Substitutions in an antibody against a Barstar family protein

The antibody Fv studied here covers a mostly helical surface of a Barstar family protein from an Alphaproteobacteria bacterium, where hydrophobic side chains lie among charged and polar ones. All structures and binding outcomes described here are computational predictions, not measured results.

Target sequence: MAWDVVQINCDAIVDERSFHEEFAQAFGFPDQYDYTTVSWLKLLSQLDNAEKRLTAVYCEPNEVITIELLNVAAFAARCPEQMTLCIEGVAYINWARIEQDLKPVLALAFYGQQYYDLSDF

Starting antibody: VH: QVQLPESGPRLVKPSETLSLTCSVSGESIDSSYSLWTWIRQHPGKGLEWIGNILFDPLIGYSPSLKTRLTISIDTSKNQFYLRLNSATAADTAVYYCARSNLGKGWSFLNALVIDVWGQGTTVTVSS VL: DIVMTQSPLSLPVTPGEPASISCRSSQSYLHSNGKIYADWYLQKPGQSPQLLIYLTSNRASGVPDRFSGSGSGTYFTLKISRVEAEDVGVYYCMQSRLFPPTFGQGTKVEIK

Predicted complex (target, then binder):
């Protein structure tokens, strides 16, 4: 039973193409990945599909893969559209699966010093 | 260039199943960034979103219809389908298949617009 | 469900004059930074609906620049700077940011 965490180094993401490249590398998307939002959604929505096994990184039934976004504050400022895709895409995948009586497959974790300085509290 | 003709029976008896087919031409249904969508328009009323499908399990259903509704896709035929069980007179409407654009930007939810519509088919639920 | 309320429901117009249609959403659920956007569709007589405006203010391809959209929060407006005879039909606003997607009840624009 594997630990299901995938780390994304957001410093490598500067545009739409690099967003897809980092996810493709981190999850091991297939070689014919077309770098589109639809394919990103299709692959990540099926992480528990043992029959197809579409990606190198996968989860067991009823398990969740946590996407850890490293350096997220700088990423959100630099690439607000890609940050929005992460949030809304993960929410859409999980919601659509729950509507089909399936379990969620993804979670987000945000890491970075830049989105708040908690020392001021 | 994308065309979305609807087909299926135009008269459905109450309690029977309303079934429609959308045949997609000008685009491959499984290689696009589109949500394949059903919308209906009731007599004397406005438009109602019924549901959409990107890929199983990425299917959305209108909450008011969810318990009676199935939307499915057959990529080998380049078609998607609407099945609405236990039809009543309230289901009488013009039914459209449509393409919702997921947006090629980074916020697909913000660009979820209906950019191609079929011609519509009238389905009457009557005894 | 988010209710989209259009006003007016019927809008008789004279060609060459401006027209304005409003649309109000029942709520913005995303709190401080969440935004609902309005899309606008025109259904000309005997035709399927067609997209005019998406994300509140962007004209769809091929839509004349006499059409403009604006708004924020819960209130959205479609404006036609000078109405033409071909602009008659029923105009619908829609939101799809909050599930399920919902349409306004429509505004019938007709020549008086």
């Amino acid at each position: 039973m594997a630990w299901d965490v995938v780390q994304i180094n957001c410093d490598a993401i500067v545009d739409e193409r690099s967003f897809h490249e980092e996810f493709a590398q981190a999850f091991g998307f297939p070689d014919q990945y077309d770098y589109t939002t639809v394919s990103w959604l299709k692959l990540l929505s099926q992480l528990d599909n043992a029959e197809k096994r579409l990606t190198a990184v996968y989860c067991e039934p009823n398990e969740v893969i946590t996407i850890e976004l490293l350096n997220v504050a700088a990423f959100a400022a630099r690439c607000p559209e890609q940050m929005t895709l992460c949030i809304e895409g993960v929410a859409y995948i999980n919601w659509a699966r729950i509507e089909q009586d399936l379990k969620p497959v993804l979670a987000l974790a945000f890491y970075g010093q830049q989105y708040y300085d908690l020392s001021d509290f | 260039q994308v065309q979305l003709p609807e087909s299926g029976p135009r008269l459905v008896k109450p309690s029977e199943t309303l079934s429609l087919t959308c045949s997609v031409s000008g685009e491959s249904i499984d290689s696009s960034y589109s949500l394949w969508t059903w919308i209906r328009q009731h007599p004397g009323k406005g438009l109602e979103w019924i549901g959409n499908i990107l890929f199983d399990p990425l299917i959305g259903y209108s909450p008011s219809l969810k318990t009676r509704l199935t939307i499915s896709i057959d990529t080998s035929k380049n078609q998607f389908y609407l099945r609405l069980n236990s039809a009543t007179a309230a289901d009488t409407a013009v039914y459209y298949c449509a393409r919702s654009n997921l947006g090629k930007g980074w916020s697909f939810l913000n660009a979820l617009v209906i950019d191609v519509w079929g011609q519509g088919t009238t389905v009457t639920v009557s005894s | 469900d988010i209710v989209m309320t259009q006003s007016p429901l019927s809008l008789p117009v004279t060609p060459g004059e401006p027209a304005s249609i409003s649309c109000r959403s029942s709520q913005s659920y995303l709190h401080s930074n969440g935004k609902i956007y309005a899309d606008w569709y025109l259904q000309k007589p005997g035709q399927s609906p067609q997209l005019l405006i998406y994300l509140t203010s962007n004209r769809a391809s091929g839509v004349p620049d006499r059409f403009s959209g604006s708004g924020s929060g819960t209130y959205f407006t479609l404006k036609i700077s000078r109405v033409e005879a071909e602009d008659v039909g029923v105009y619908y606003c829609m939101q799809s940011r909050l599930f399920p997607p919902t349409f306004g009840q429509g505004t019938k624009v007709e020549i008086k």

Numbering is sequential along each chain. At the start, heavy-chain CDR-H2 lies against target K42, S45, Q46 and Y92, and CDR-H3 against target L85 and E88, while light-chain CDR-L3 reaches target E88 and W95. Each design is compared with the parent sequence, meaning the best one so far.

The first design changes heavy-chain L to M at position 54 and I to L at position 59, both in CDR-H2. From what the model says, the pair likely has no effect on binding. M54 gives up leucine's contact with target V38 and only grazes L41, while either residue at position 59 rests against target Q100. The parent sequence stays.

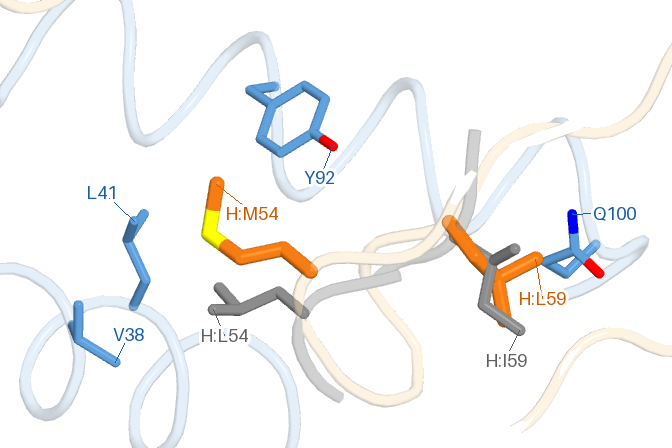
Heavy-chain L to M at position 54 and I to L at position 59, with old side chains gray, new ones orange, and target V38, L41, Y92 and Q100 blue. The close-ups each come from a single predicted structure, whose polar contacts are dashed; only those that persist from model to model count as bonds in the text.

With heavy-chain P to D at position 57 and L to H at position 109, predicted binding goes down. In the parent sequence, P57 touches target R97 and L102, and L109 in CDR-H3 touches target E88. The model cannot place the variant reliably, so contacts cannot explain the loss, and neither substitution can be blamed alone.

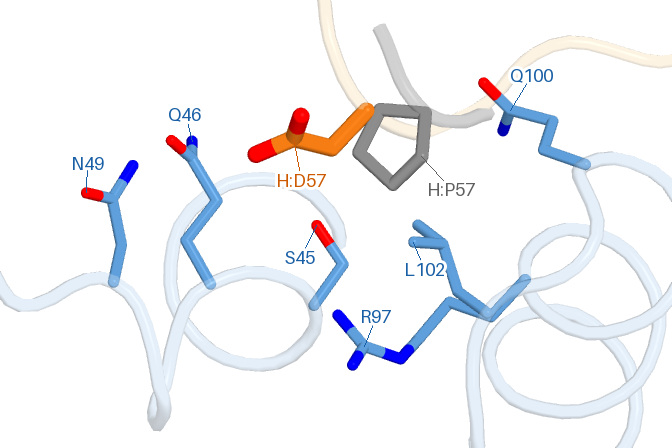
Heavy-chain P to D at position 57, with target S45, Q46, R97 and L102.

Changing heavy-chain F to D at position 55 improves predicted binding relative to the parent sequence. The phenylalanine lies against target K42 and Q46, whereas aspartate keeps only K42, whose positive charge plausibly suits an acid better than a ring. Nearby, heavy-chain P57 gains target S45 and heavy-chain L58 gains target I93, although heavy-chain W106 leaves target E81. D55 is carried forward.

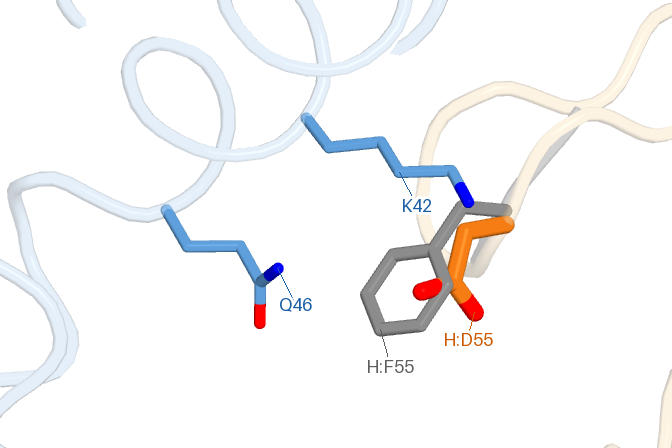
Heavy-chain F to D at position 55, with target K42 and Q46.

For heavy-chain S to N at position 32, in CDR-H1, the computed effect on binding is neutral. Both residues touch target T36, but a hydrogen bond to target D34 gives way to one with the backbone of V38. The exchange appears even, and serine stays.

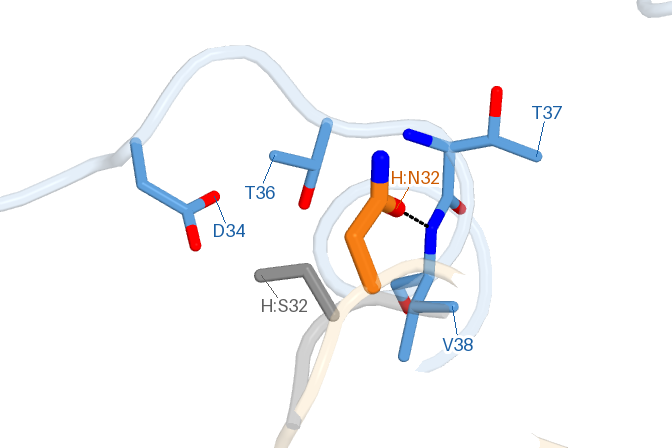
Heavy-chain S to N at position 32, with target D34, T36 and V38.

Under heavy-chain D to E at position 30, modelled binding is preserved. Aspartate forms a salt bridge with target K42, which the longer glutamate hardly contacts. The unchanged charge may matter more than the exact geometry. The substitution is not kept.

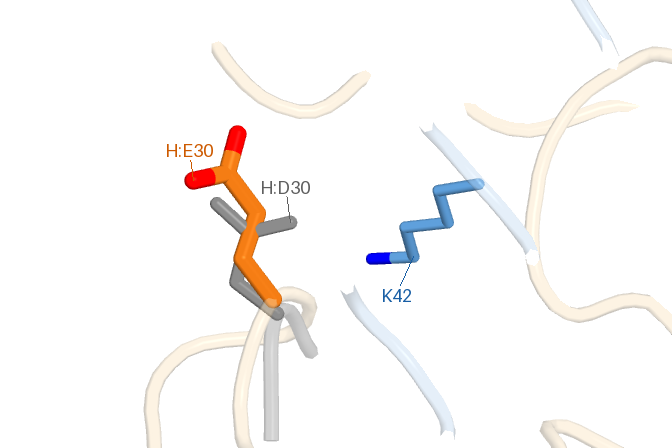
Heavy-chain D to E at position 30, with target K42.

With heavy-chain F to N at position 108, the antibody's grip is expected to hold. In the current parent sequence this CDR-H3 ring leans on target E88, which asparagine only brushes. A ring against an acidic side chain probably offers little to lose. F108 remains.

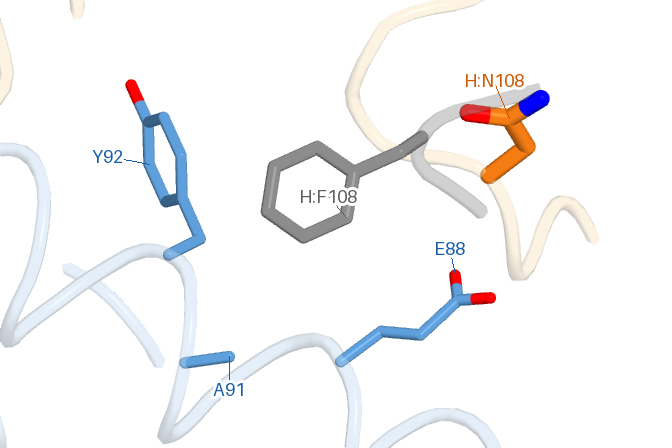
Heavy-chain F to N at position 108, with target E88, A91 and Y92.

According to the model, heavy-chain P to R at position 57 likely enhances binding. Proline touches target S45, R97 and L102. Arginine retains S45 and L102, reaches Q46 and N49, forms a salt bridge with D48, and hydrogen bonds to Q100 through its own backbone. Its neighbours also engage: heavy-chain D55 and D56 hydrogen bond to target Q46, and D56 pairs with target K52. This polar network seems to outweigh the nearby positive charge of target R97. R57 joins the parent sequence.

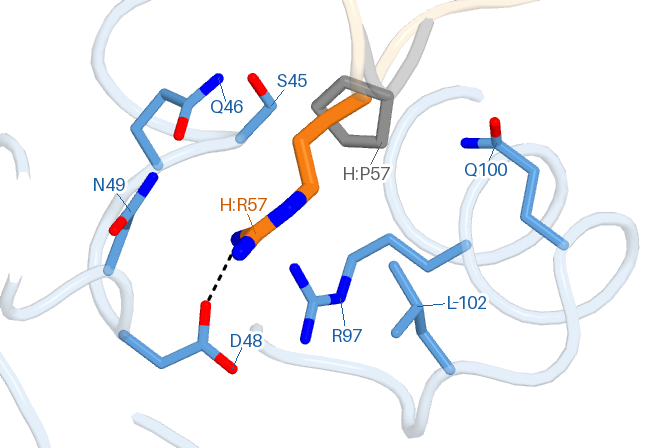
Heavy-chain P to R at position 57, with target Q46, D48, N49 and R97.

When heavy-chain S to I at position 32 accompanies G to Y at position 60, predicted binding goes down. I32 loses serine's contacts with target D34 and T36, making a backbone hydrogen bond to S39 instead. Where glycine skims target W95, Y60 meets target Y92 and A96 and hydrogen bonds to the Y92 backbone. The antibody shifts, separating heavy-chain D30 from target K42 and heavy-chain L58 from target Y92. Either substitution could be responsible, and neither is kept.

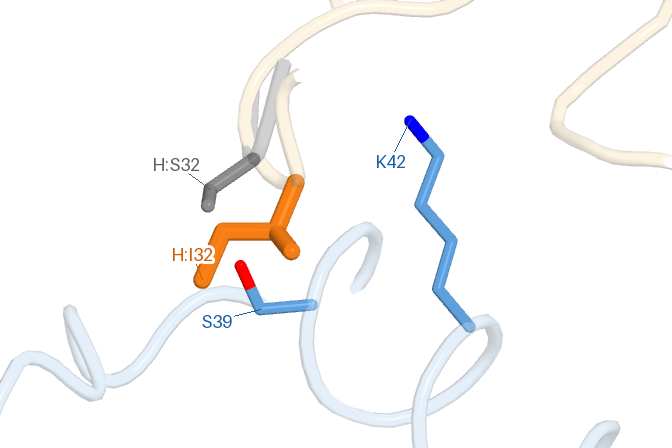
Heavy-chain S to I at position 32, with the old antibody laid onto the new pose beside target S39 and K42.

What heavy-chain D to Q at position 56 does to predicted binding is reduce it sharply. Aspartate hydrogen bonds to target Q46 and forms a salt bridge with K52, whereas neutral glutamine does neither and merely grazes Q100. Heavy-chain W106 also loses target L41 and L85. The short acid appears to anchor this loop, and it stays.

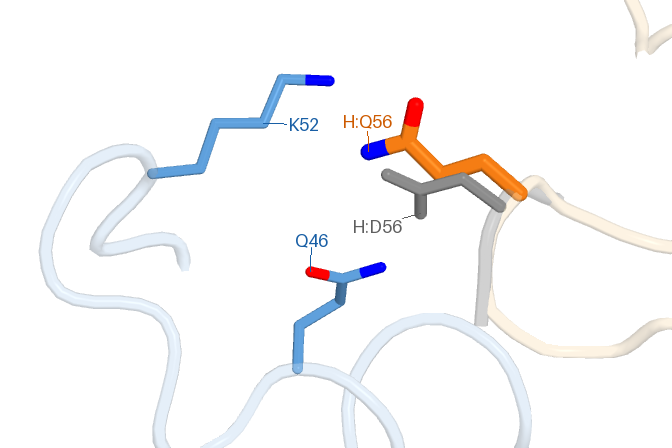
Heavy-chain D to Q at position 56, with target Q46 and K52.

For heavy-chain L to Y at position 54, the modelled effect on binding is unfavorable. Leucine sits loosely among target V38, L41, K42 and Y92. Tyrosine presses against V38 and Y92, while heavy-chain W106 trades target L41 for E16. Since flexible methionine is tolerated in the first design, the rigid ring may be the difficulty. L54 is retained.

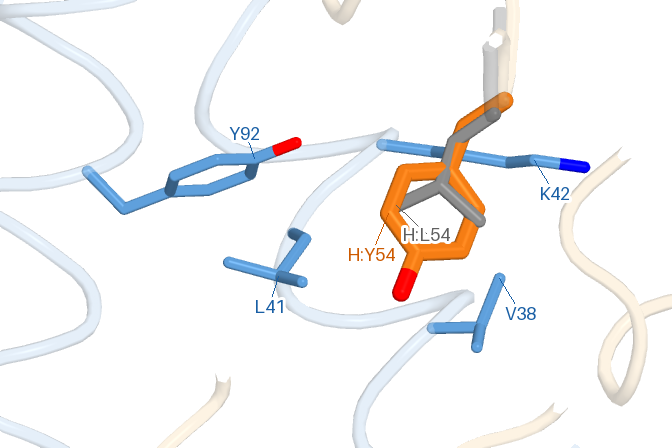
Heavy-chain L to Y at position 54, with target V38, L41, K42 and Y92.

Under heavy-chain L to F at position 58, computed binding is severely impaired. Leucine nestles among target L41, K42, S45, Y92 and I93. Phenylalanine loses K42 and adds A96, while heavy-chain R57 loses its backbone hydrogen bond to target Q100 and heavy-chain Y33 leaves target T36. The larger ring may push the loop out of place, and it is dropped.

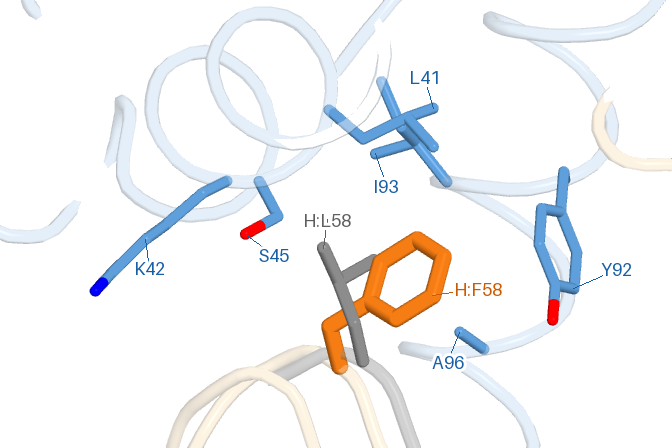
Heavy-chain L to F at position 58, with target L41, K42, Y92, I93 and A96.

Given heavy-chain L to I at position 58, the antibody's hold is predicted to loosen greatly. Isoleucine keeps target L41, S45 and Y92 but misses K42 and I93, and CDR-H1 loses its salt bridge to target K42 and hydrogen bond to D34. Because an isomer and a larger ring both fare poorly, this site seems to select for shape beyond hydrophobicity. Leucine stays.

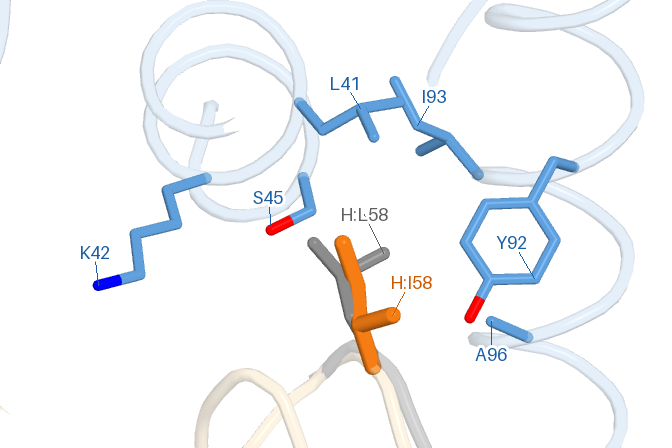
Heavy-chain L to I at position 58, with target L41, K42, S45, Y92 and I93.

The next design combines heavy-chain G to L at position 60 with light-chain P to L at position 100, and from what the model says, it likely enhances binding. Glycine scarcely reaches target W95, whereas L60 lies against target Y92, W95 and A96. Light-chain position 100 has no lasting target contact before or after. The antibody shifts, bringing heavy-chain L54 onto target Y92 and moving light-chain F99 from target W95 to Y92. Covering this hydrophobic patch is a plausible cause, but removing proline could also reshape CDR-L3, so the credit belongs to the pair. Both are carried forward.

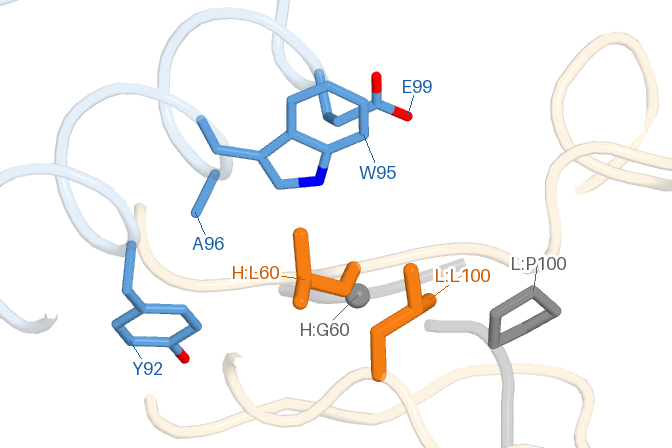
Heavy-chain G to L at position 60 and light-chain P to L at position 100, with target Y92, W95 and A96.

With heavy-chain F to L at position 108, predicted binding stays put. The ring now rests on target E81 and T84, while leucine contacts L41 and E88 and makes a backbone hydrogen bond to E88. Like the earlier asparagine, this suggests a permissive position. The parent sequence is unchanged.

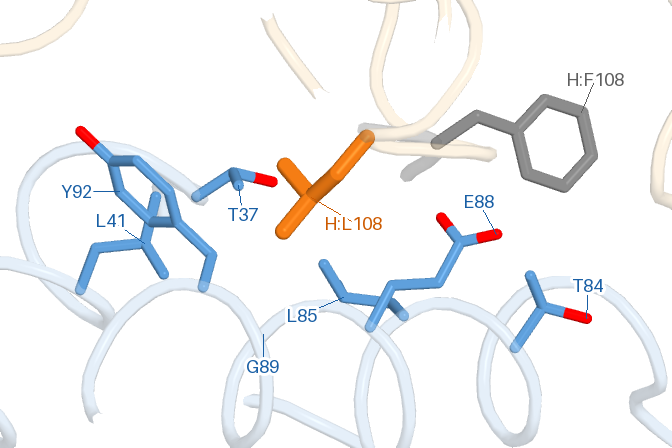
Heavy-chain F to L at position 108, with target L41, T84 and E88.

Made in this newer parent sequence, heavy-chain S to N at position 32 does essentially nothing to modelled binding. Serine bonds to target D34 and touches T36, while asparagine hydrogen bonds to D34, S39 and K42. The added bonds may only repay the cost of displacing water, and serine remains.

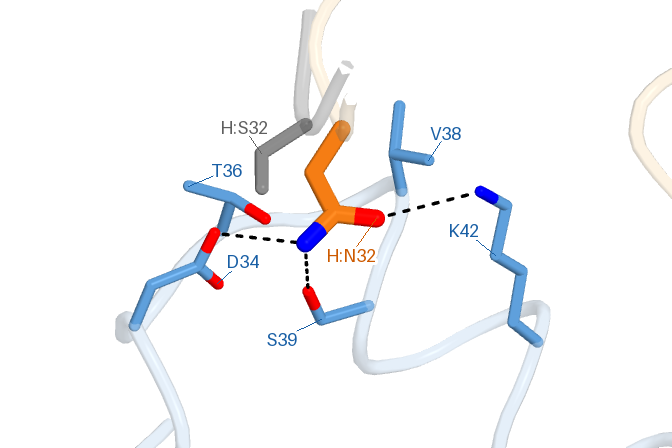
Heavy-chain S to N at position 32, with target D34, T36, S39 and K42.

For heavy-chain W to T at position 106, the computed effect on binding is neutral. By now this CDR-H3 tryptophan only skims target E16 and T37, and threonine still skims T37, so the large ring apparently contributes little. The substitution is not adopted.

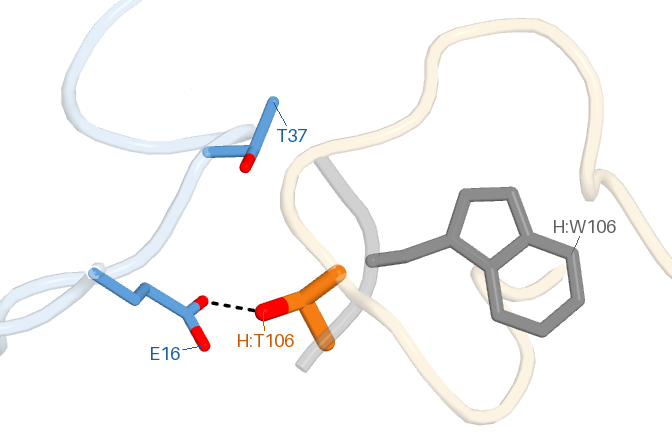
Heavy-chain W to T at position 106, with target E16 and T37.

Under heavy-chain D to Y at position 56, predicted binding is impaired. Tyrosine keeps a hydrogen bond to target Q46 and adds N49, but the salt bridge to K52 disappears, and heavy-chain R57 loses target Q46 and N49. Together with the glutamine result, this points to a need for negative charge. D56 stays.

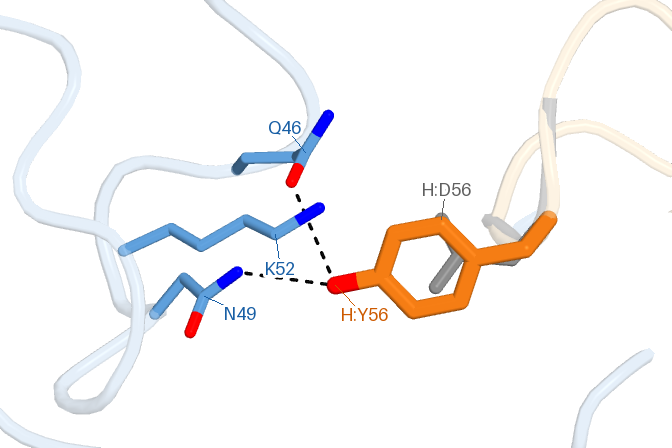
Heavy-chain D to Y at position 56, with target Q46, N49 and K52.

The best design carries heavy-chain D55, R57 and L60 with light-chain L100. It is predicted to bind far better than the starting antibody, and its interface is modelled with confidence.

Final antibody: VH: QVQLPESGPRLVKPSETLSLTCSVSGESIDSSYSLWTWIRQHPGKGLEWIGNILDDRLILYSPSLKTRLTISIDTSKNQFYLRLNSATAADTAVYYCARSNLGKGWSFLNALVIDVWGQGTTVTVSS VL: DIVMTQSPLSLPVTPGEPASISCRSSQSYLHSNGKIYADWYLQKPGQSPQLLIYLTSNRASGVPDRFSGSGSGTYFTLKISRVEAEDVGVYYCMQSRLFLPTFGQGTKVEIK

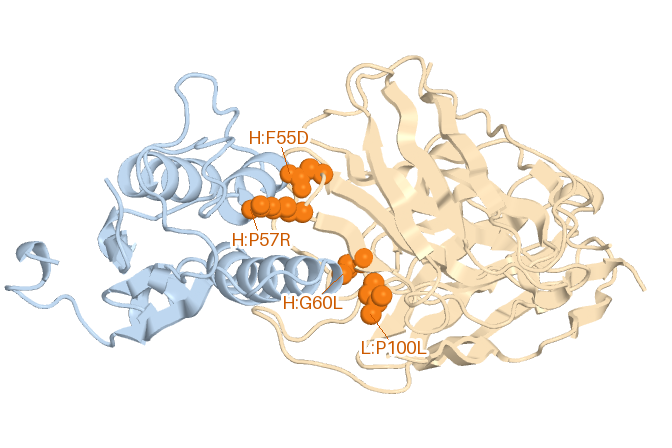
The whole final complex, with the target pale blue, the antibody pale orange and side chains that differ from the start as orange spheres.

The predictions favor an interface carried by heavy-chain CDR-H2. Its polar part does best with D55 beside target K42, D56 paired with target K52, and R57 paired with target D48. Its hydrophobic part does best with L58 among target L41, Y92 and I93, and with L60 over target Y92, W95 and A96, the latter tested only alongside light-chain L100. Heavy-chain positions 30, 32, 106 and 108 accept the single substitutions tried without gain. The heavy-chain changes to avoid, by these predictions, are removing the acid at position 56, placing tyrosine at position 54, and altering the size or branching of the leucine at position 58.